# Nanobody variants against UPF0235 protein PYRAB05010

The target was UPF0235 protein PYRAB05010 from Pyrococcus abyssi.

Target sequence: MLKEVREGVILRVIVKPNARENSIEGIDEWRGRIKVNIKAQPVKGKANRELIKFLSNLFGAEVEILKGETSREKDVLVRGVNLEEVKRRLKL

Starting nanobody, numbered sequentially: QVQLVETGGGLVQPGGSLRLSCTASGFTFDDAYMRWVRQAPGKGLEWLSGISYGDGGTTYADSVKGRFTISRDNAKNTLYLQMNSLQPDDTAVYFCAASIIDDDDDNYYGYTRGYWGQGTQVTVSS

Co-folded model of the target and the binder:
Amino acid sequence: MLKEVREGVILRVIVKPNARENSIEGIDEWRGRIKVNIKAQPVKGKANRELIKFLSNLFGAEVEILKGETSREKDVLVRGVNLEEVKRRLKL
Amino acid sequence: QVQLVETGGGLVQPGGSLRLSCTASGFTFDDAYMRWVRQAPGKGLEWLSGISYGDGGTTYADSVKGRFTISRDNAKNTLYLQMNSLQPDDTAVYFCAASIIDDDDDNYYGYTRGYWGQGTQVTVSS
């Protein structure tokens, strides 16, 4: 669910929109994805924008959705960080 | 029109300090990931620090961690870089850069738009 690459760390997430708050819920071990609650409605653009802002603030880093723009299952790049820093900030 | 203007560069002695400012216009400042990048003479671009949307978290390159502090004043649309303990190797042109999330449905998913300032010269010399 985490992969270190030259540009940073790729997170495999599953997004749950319409949440009360943005949060890291835990790990979906069956899918190998981090469960992320997002307080935005699941309309085009809104949930993705909120996800990018939430994760960017969590890691203090630029965040980009690499795969799954229209899917709840997404691959997200966190730029300029290493795996150890990501694990620490996720608190999983 | 997006505009980023850096100020605060100049000549400083080794061990000295400078604070760079970057004034932004033409976009919603809170909706931009902001960063500082430098280019030393004859060298490529080196990313230094970034600060997330709103008053979000920060990251630093190892080369400046502990010496440089990025901050933003969203009420003034201004990004700052406090540089302490400057050494000759810090001599470079320093650029402010913004990554803005594009609201266009066709571009949102794969594209942030990147914008750069003109840069400000910092020279560290005795």

Nothing was measured in a lab: every structure was computed, and each effect was judged from the predicted interface.

## CDR2 and the middle of CDR3

The first mutant carried G56→T and G57→L in CDR2. Neither glycine had assignable contacts, because the starting nanobody could not be placed reliably on the target. The mutant was predicted to bind worse, so the start remained the incumbent. Its placement was also uncertain, leaving no structural explanation.

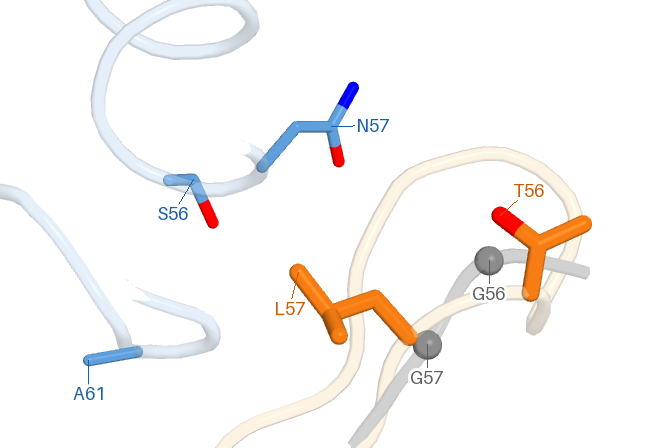
Binder replacements G56→T and G57→L, with old residues in gray and new ones in orange, are shown with target S56, N57 and A61 in blue. Dashes in these pictures mark polar contacts in a single prediction; only those that persist from model to model count as bonds in the text.

Next came T58→Y in CDR2 with Y108→P in CDR3, again at positions without known contacts. The pair was expected to enhance affinity slightly, and this mutant became the incumbent. A defined pose emerged: binder Y58 grazed target G60 and R89, while P108 rested against target E69 and hydrogen-bonded through its backbone to target N48. Proline may have steadied the loop, though neither replacement was tested alone.

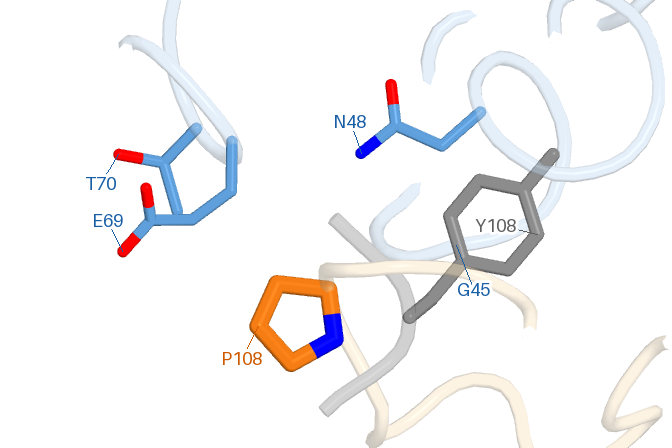
Binder Y108→P is shown with target G45, N48, E69 and T70.

Y58→H exchanged the tyrosine that grazed target G60 and R89 for a smaller ring. Predicted binding was about the same, and tyrosine stayed. Histidine brushed only G60, and the pose shifted: binder P108 lost its contacts, while binder D31 and D103 met target K53 and R49, respectively. The gains and losses may have cancelled.

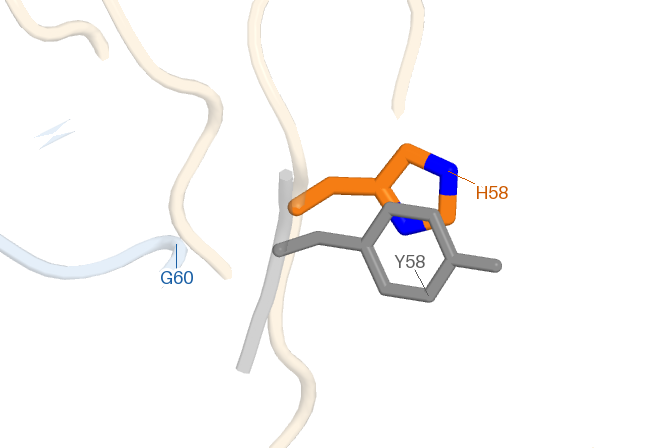
Binder Y58→H is shown with target G60.

## CDR3 and the target helix around R49

I101→L and Y109→G were made together. Binder I101 had lain against R49 and K53 on the target helix, and Y109 against E69 in a target loop. This mutant was predicted to bind far better and took over as incumbent. L101 settled on target I52 and K53, while G109 lightly touched target G45, N48 and R49. New hydrogen bonds joined binder Y33 to the target G60 backbone, the binder Y58 backbone to target R89, and binder Y111 to target E69, although a salt bridge to target K44 was lost. Removing a bulky ring and reshaping the hydrophobic side chain may together have let the nanobody seat more closely.

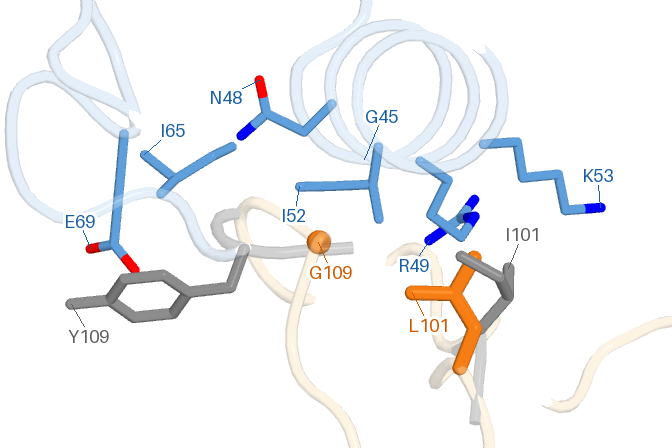
Binder I101→L and Y109→G are shown with target G45, N48, R49, I52, K53, I65 and E69.

D103→E and G109→E altered two residues that skimmed target R49, the glycine also reaching G45 and N48. The combination was expected to reduce affinity and was dropped. E103 still only skimmed R49, whereas E109 lay against target E69, and the hydrogen bonds from binder Y33 and Y58 disappeared. Placing one acid against another probably cost more than several new bonds to R49 repaid.

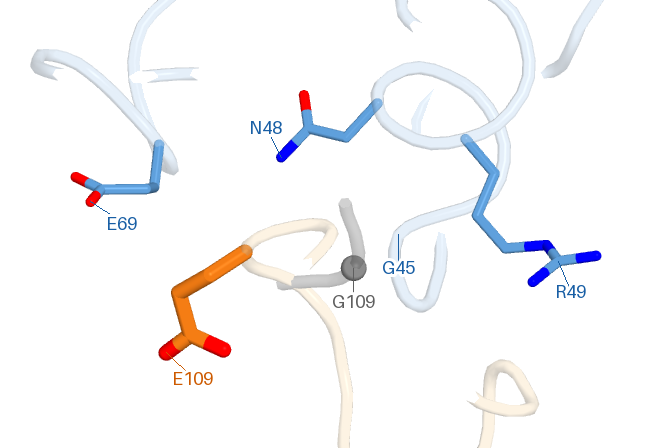
Binder G109→E is shown with target G45, N48, R49 and E69.

D105→E lengthened an acid in marginal contact with target R49. Predicted affinity hardly moved, and the incumbent stood. The glutamate brushed target K44, K46 and R49 without forming a salt bridge, suggesting a peripheral position where either acid would serve.

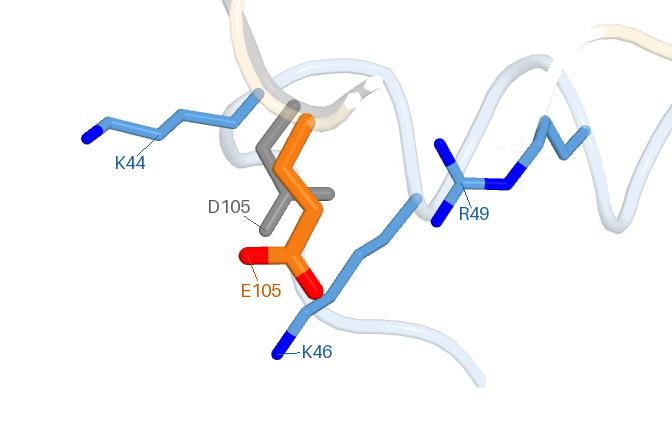
Binder D105→E is shown with target K44, K46 and R49.

## CDR2 at target S56 and N57

Another mutant combined S52→E with D103→Y. Binder S52 had nestled against target S56 and N57, hydrogen-bonding to both, while D103 had only grazed target R49. It was predicted to bind far worse and was discarded. No reliable pose remained. Glutamate may have been too large for the serine's snug site, but a contribution from Y103 could not be excluded.

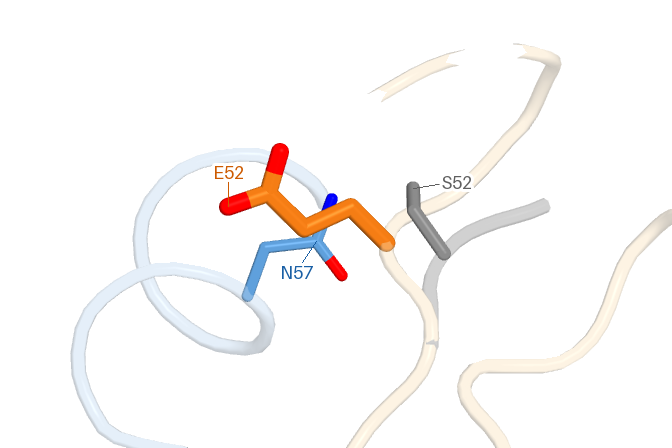
Binder S52→E is shown with target N57.

G57→A and Y58→T changed a glycine lightly touching target N57 and G60 and the tyrosine whose backbone bonded to target R89. These replacements were expected to reduce affinity, and neither was kept. A57 pressed against N57 and bonded to it through its backbone, but T58 lost the R89 bond. Binder Y33, S52 and T59 also lost contacts, so a small displacement of CDR2 may have outweighed the local gain.

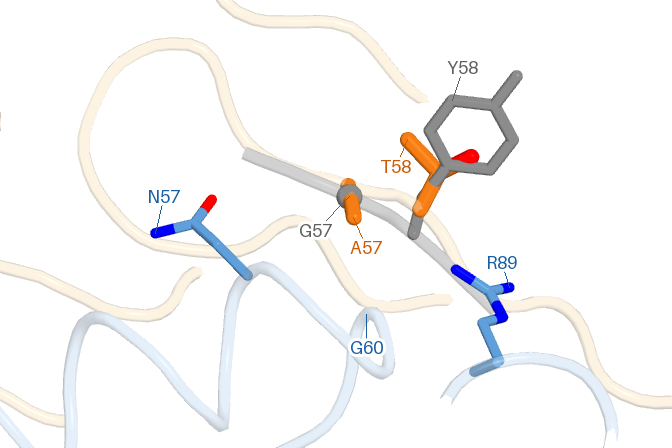
Binder G57→A and Y58→T are shown with target N57, G60 and R89.

## CDR3 near target E64 and E69

Y111→R replaced a tyrosine that lay against target E69 and hydrogen-bonded to it. The mutant was predicted to bind better and became the incumbent. The arginine itself held no persistent contact. Elsewhere, binder D31 gained a salt bridge to target R49, the binder D102 backbone bonded to that same residue, and binder Y33 settled against target G60. Direct contacts did not explain the result, though a positive charge may have suited the acidic surface around target E64 and E69.

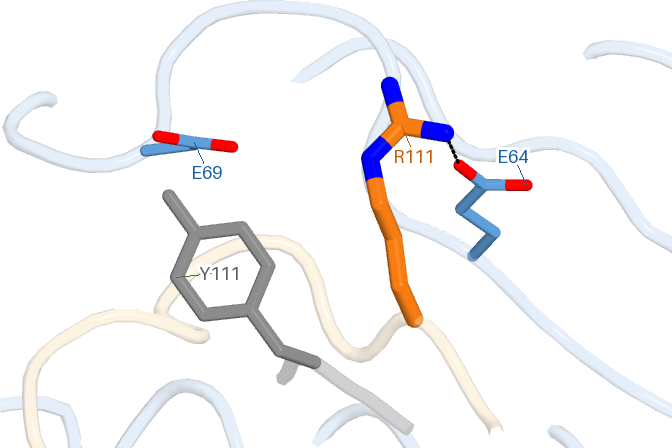
Binder Y111→R is shown with target E64 and E69.

## CDR2 along the helix end and the G60 loop

S52→H came with T59→Y. The serine had been hydrogen-bonded to target S56 and the N57 backbone, and the threonine to the target G60 backbone. A large reduction in affinity was predicted, so the incumbent stayed. The mutant could not be placed with confidence. Both replacements put rings where small hydroxyl side chains had fitted closely, making crowding a plausible cause.

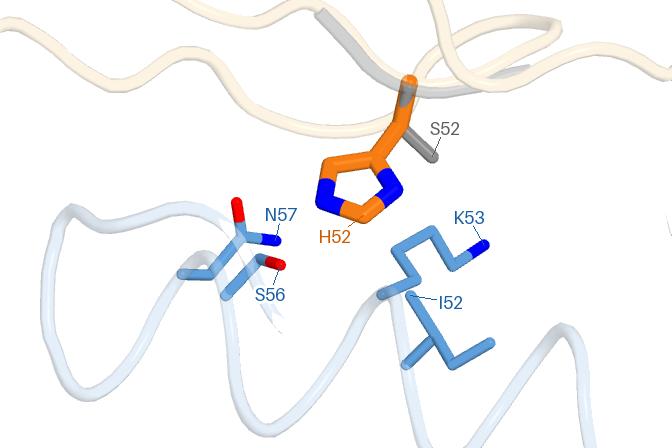
Binder S52→H is shown with target I52, K53, S56 and N57.

Y58→D changed only the residue whose backbone bonded to target R89. With aspartate, the nanobody was predicted to bind worse, and tyrosine was retained. D58 merely brushed target G60 and R89, as threonine had. A ring here may help position the backbone, which would also fit the neutral result for histidine in an earlier incumbent.

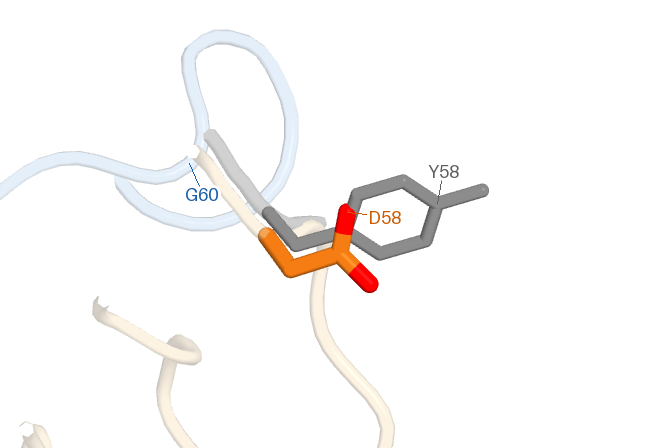
Binder Y58→D is shown with target G60.

Y53→P and P108→D affected two loops. Binder Y53 had lain across target K53 and S56, its backbone bonded to target N57, while P108 had engaged target N48 and E69. Predicted binding was far worse, and the pair was rejected. There was no dependable pose to inspect. Proline could have distorted CDR2 while removing an aromatic contact, and aspartate could have been repelled by target E69.

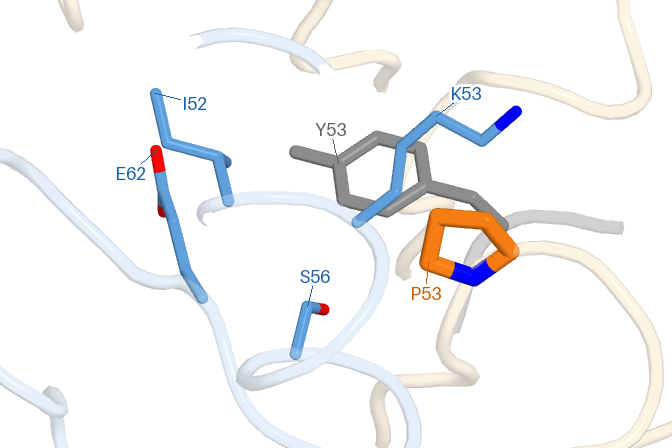
Binder Y53→P is shown with target I52, K53, S56 and E62.

G57→S was paired with T59→Y. The glycine's backbone had bonded to target N57, and the threonine had sat against target G60, bonded to its backbone. The pair was expected to reduce affinity sharply and was not carried forward. S57 added contacts with N57, but Y59 only grazed target G60 and G80, and binder Y58 lost its bond to target R89. Both mutants containing T59→Y thus fared badly, pointing to the threonine's importance without isolating it.

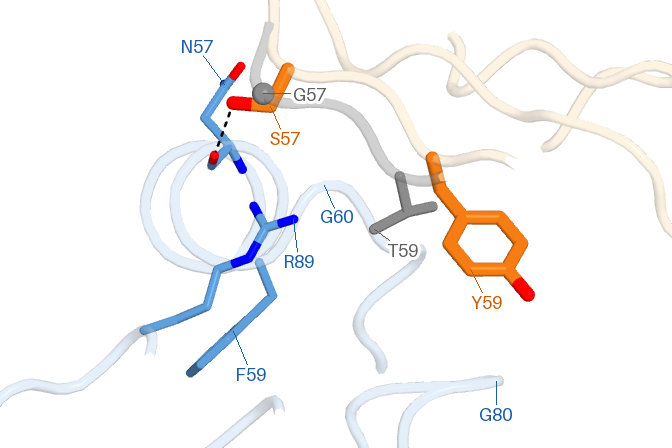
Binder G57→S and T59→Y are shown with target N57, F59, G60, G80 and R89.

## CDR1 at target E62

R35→Y replaced an arginine that formed a salt bridge with target E62. The prediction was that it probably bound worse, and the incumbent was kept. Y35 found no lasting contact, binder Y33 lost its hold on target G60, and binder D31 lost its salt bridge to target R49. The charge pair may have helped anchor CDR1.

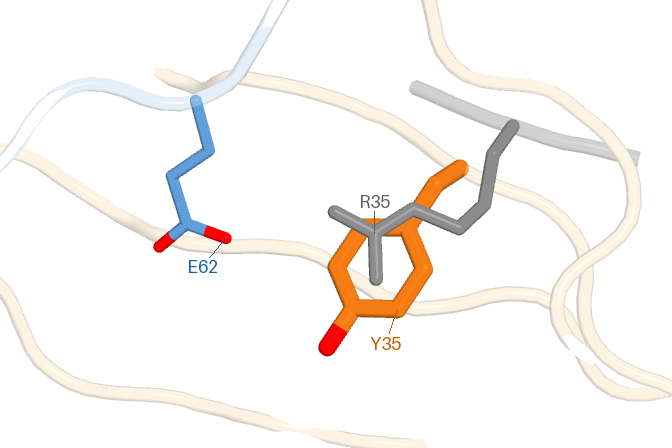
Binder R35→Y is shown with target E62.

## The whole interface

The best design was the incumbent established by Y111→R, which also carried T58→Y, I101→L, Y108→P and Y109→G. It was predicted to bind far better than the start, with moderate confidence in its modelled interface.

Final sequence: QVQLVETGGGLVQPGGSLRLSCTASGFTFDDAYMRWVRQAPGKGLEWLSGISYGDGGYTYADSVKGRFTISRDNAKNTLYLQMNSLQPDDTAVYFCAASILDDDDDNPGGRTRGYWGQGTQVTVSS

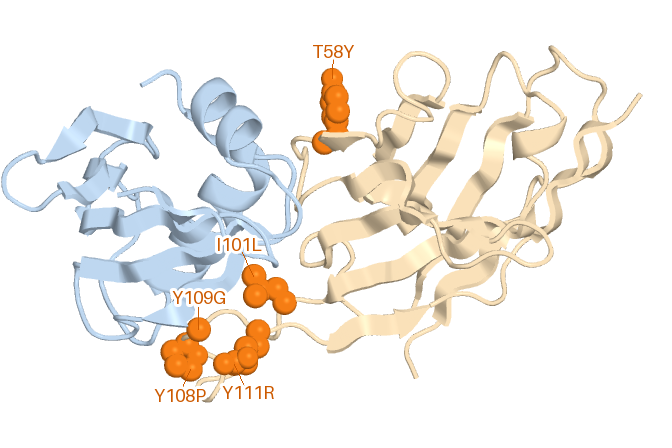
The final complex is shown with the target in pale blue, the binder in pale orange and the side chains that differ from the start as orange spheres.

Along the target's basic helix, the predictions favored a hydrophobic residue supported by acids: binder L101 lay on target R49 and K53, with salt bridges from binder D31 and D103. Further along CDR3 they favored proline at 108 and glycine at 109, whose backbones bonded to target N48 and I65, although these two and L101 each arrived in a paired replacement. Arginine was preferred to tyrosine at binder position 111, and either acid served at 105.

Around target S56, N57 and G60, the predictions favored small hydroxyl side chains at binder 52 and 59, glycine at 57, and aromatic rings at 33, 53 and 58. Binder R35 opposite target E62 was probably worth keeping. They argued against aspartate at binder 58 and, on the evidence of paired replacements, against bulk at 52 or 59, proline at 53, and acids at 108 or 109 beside target E69.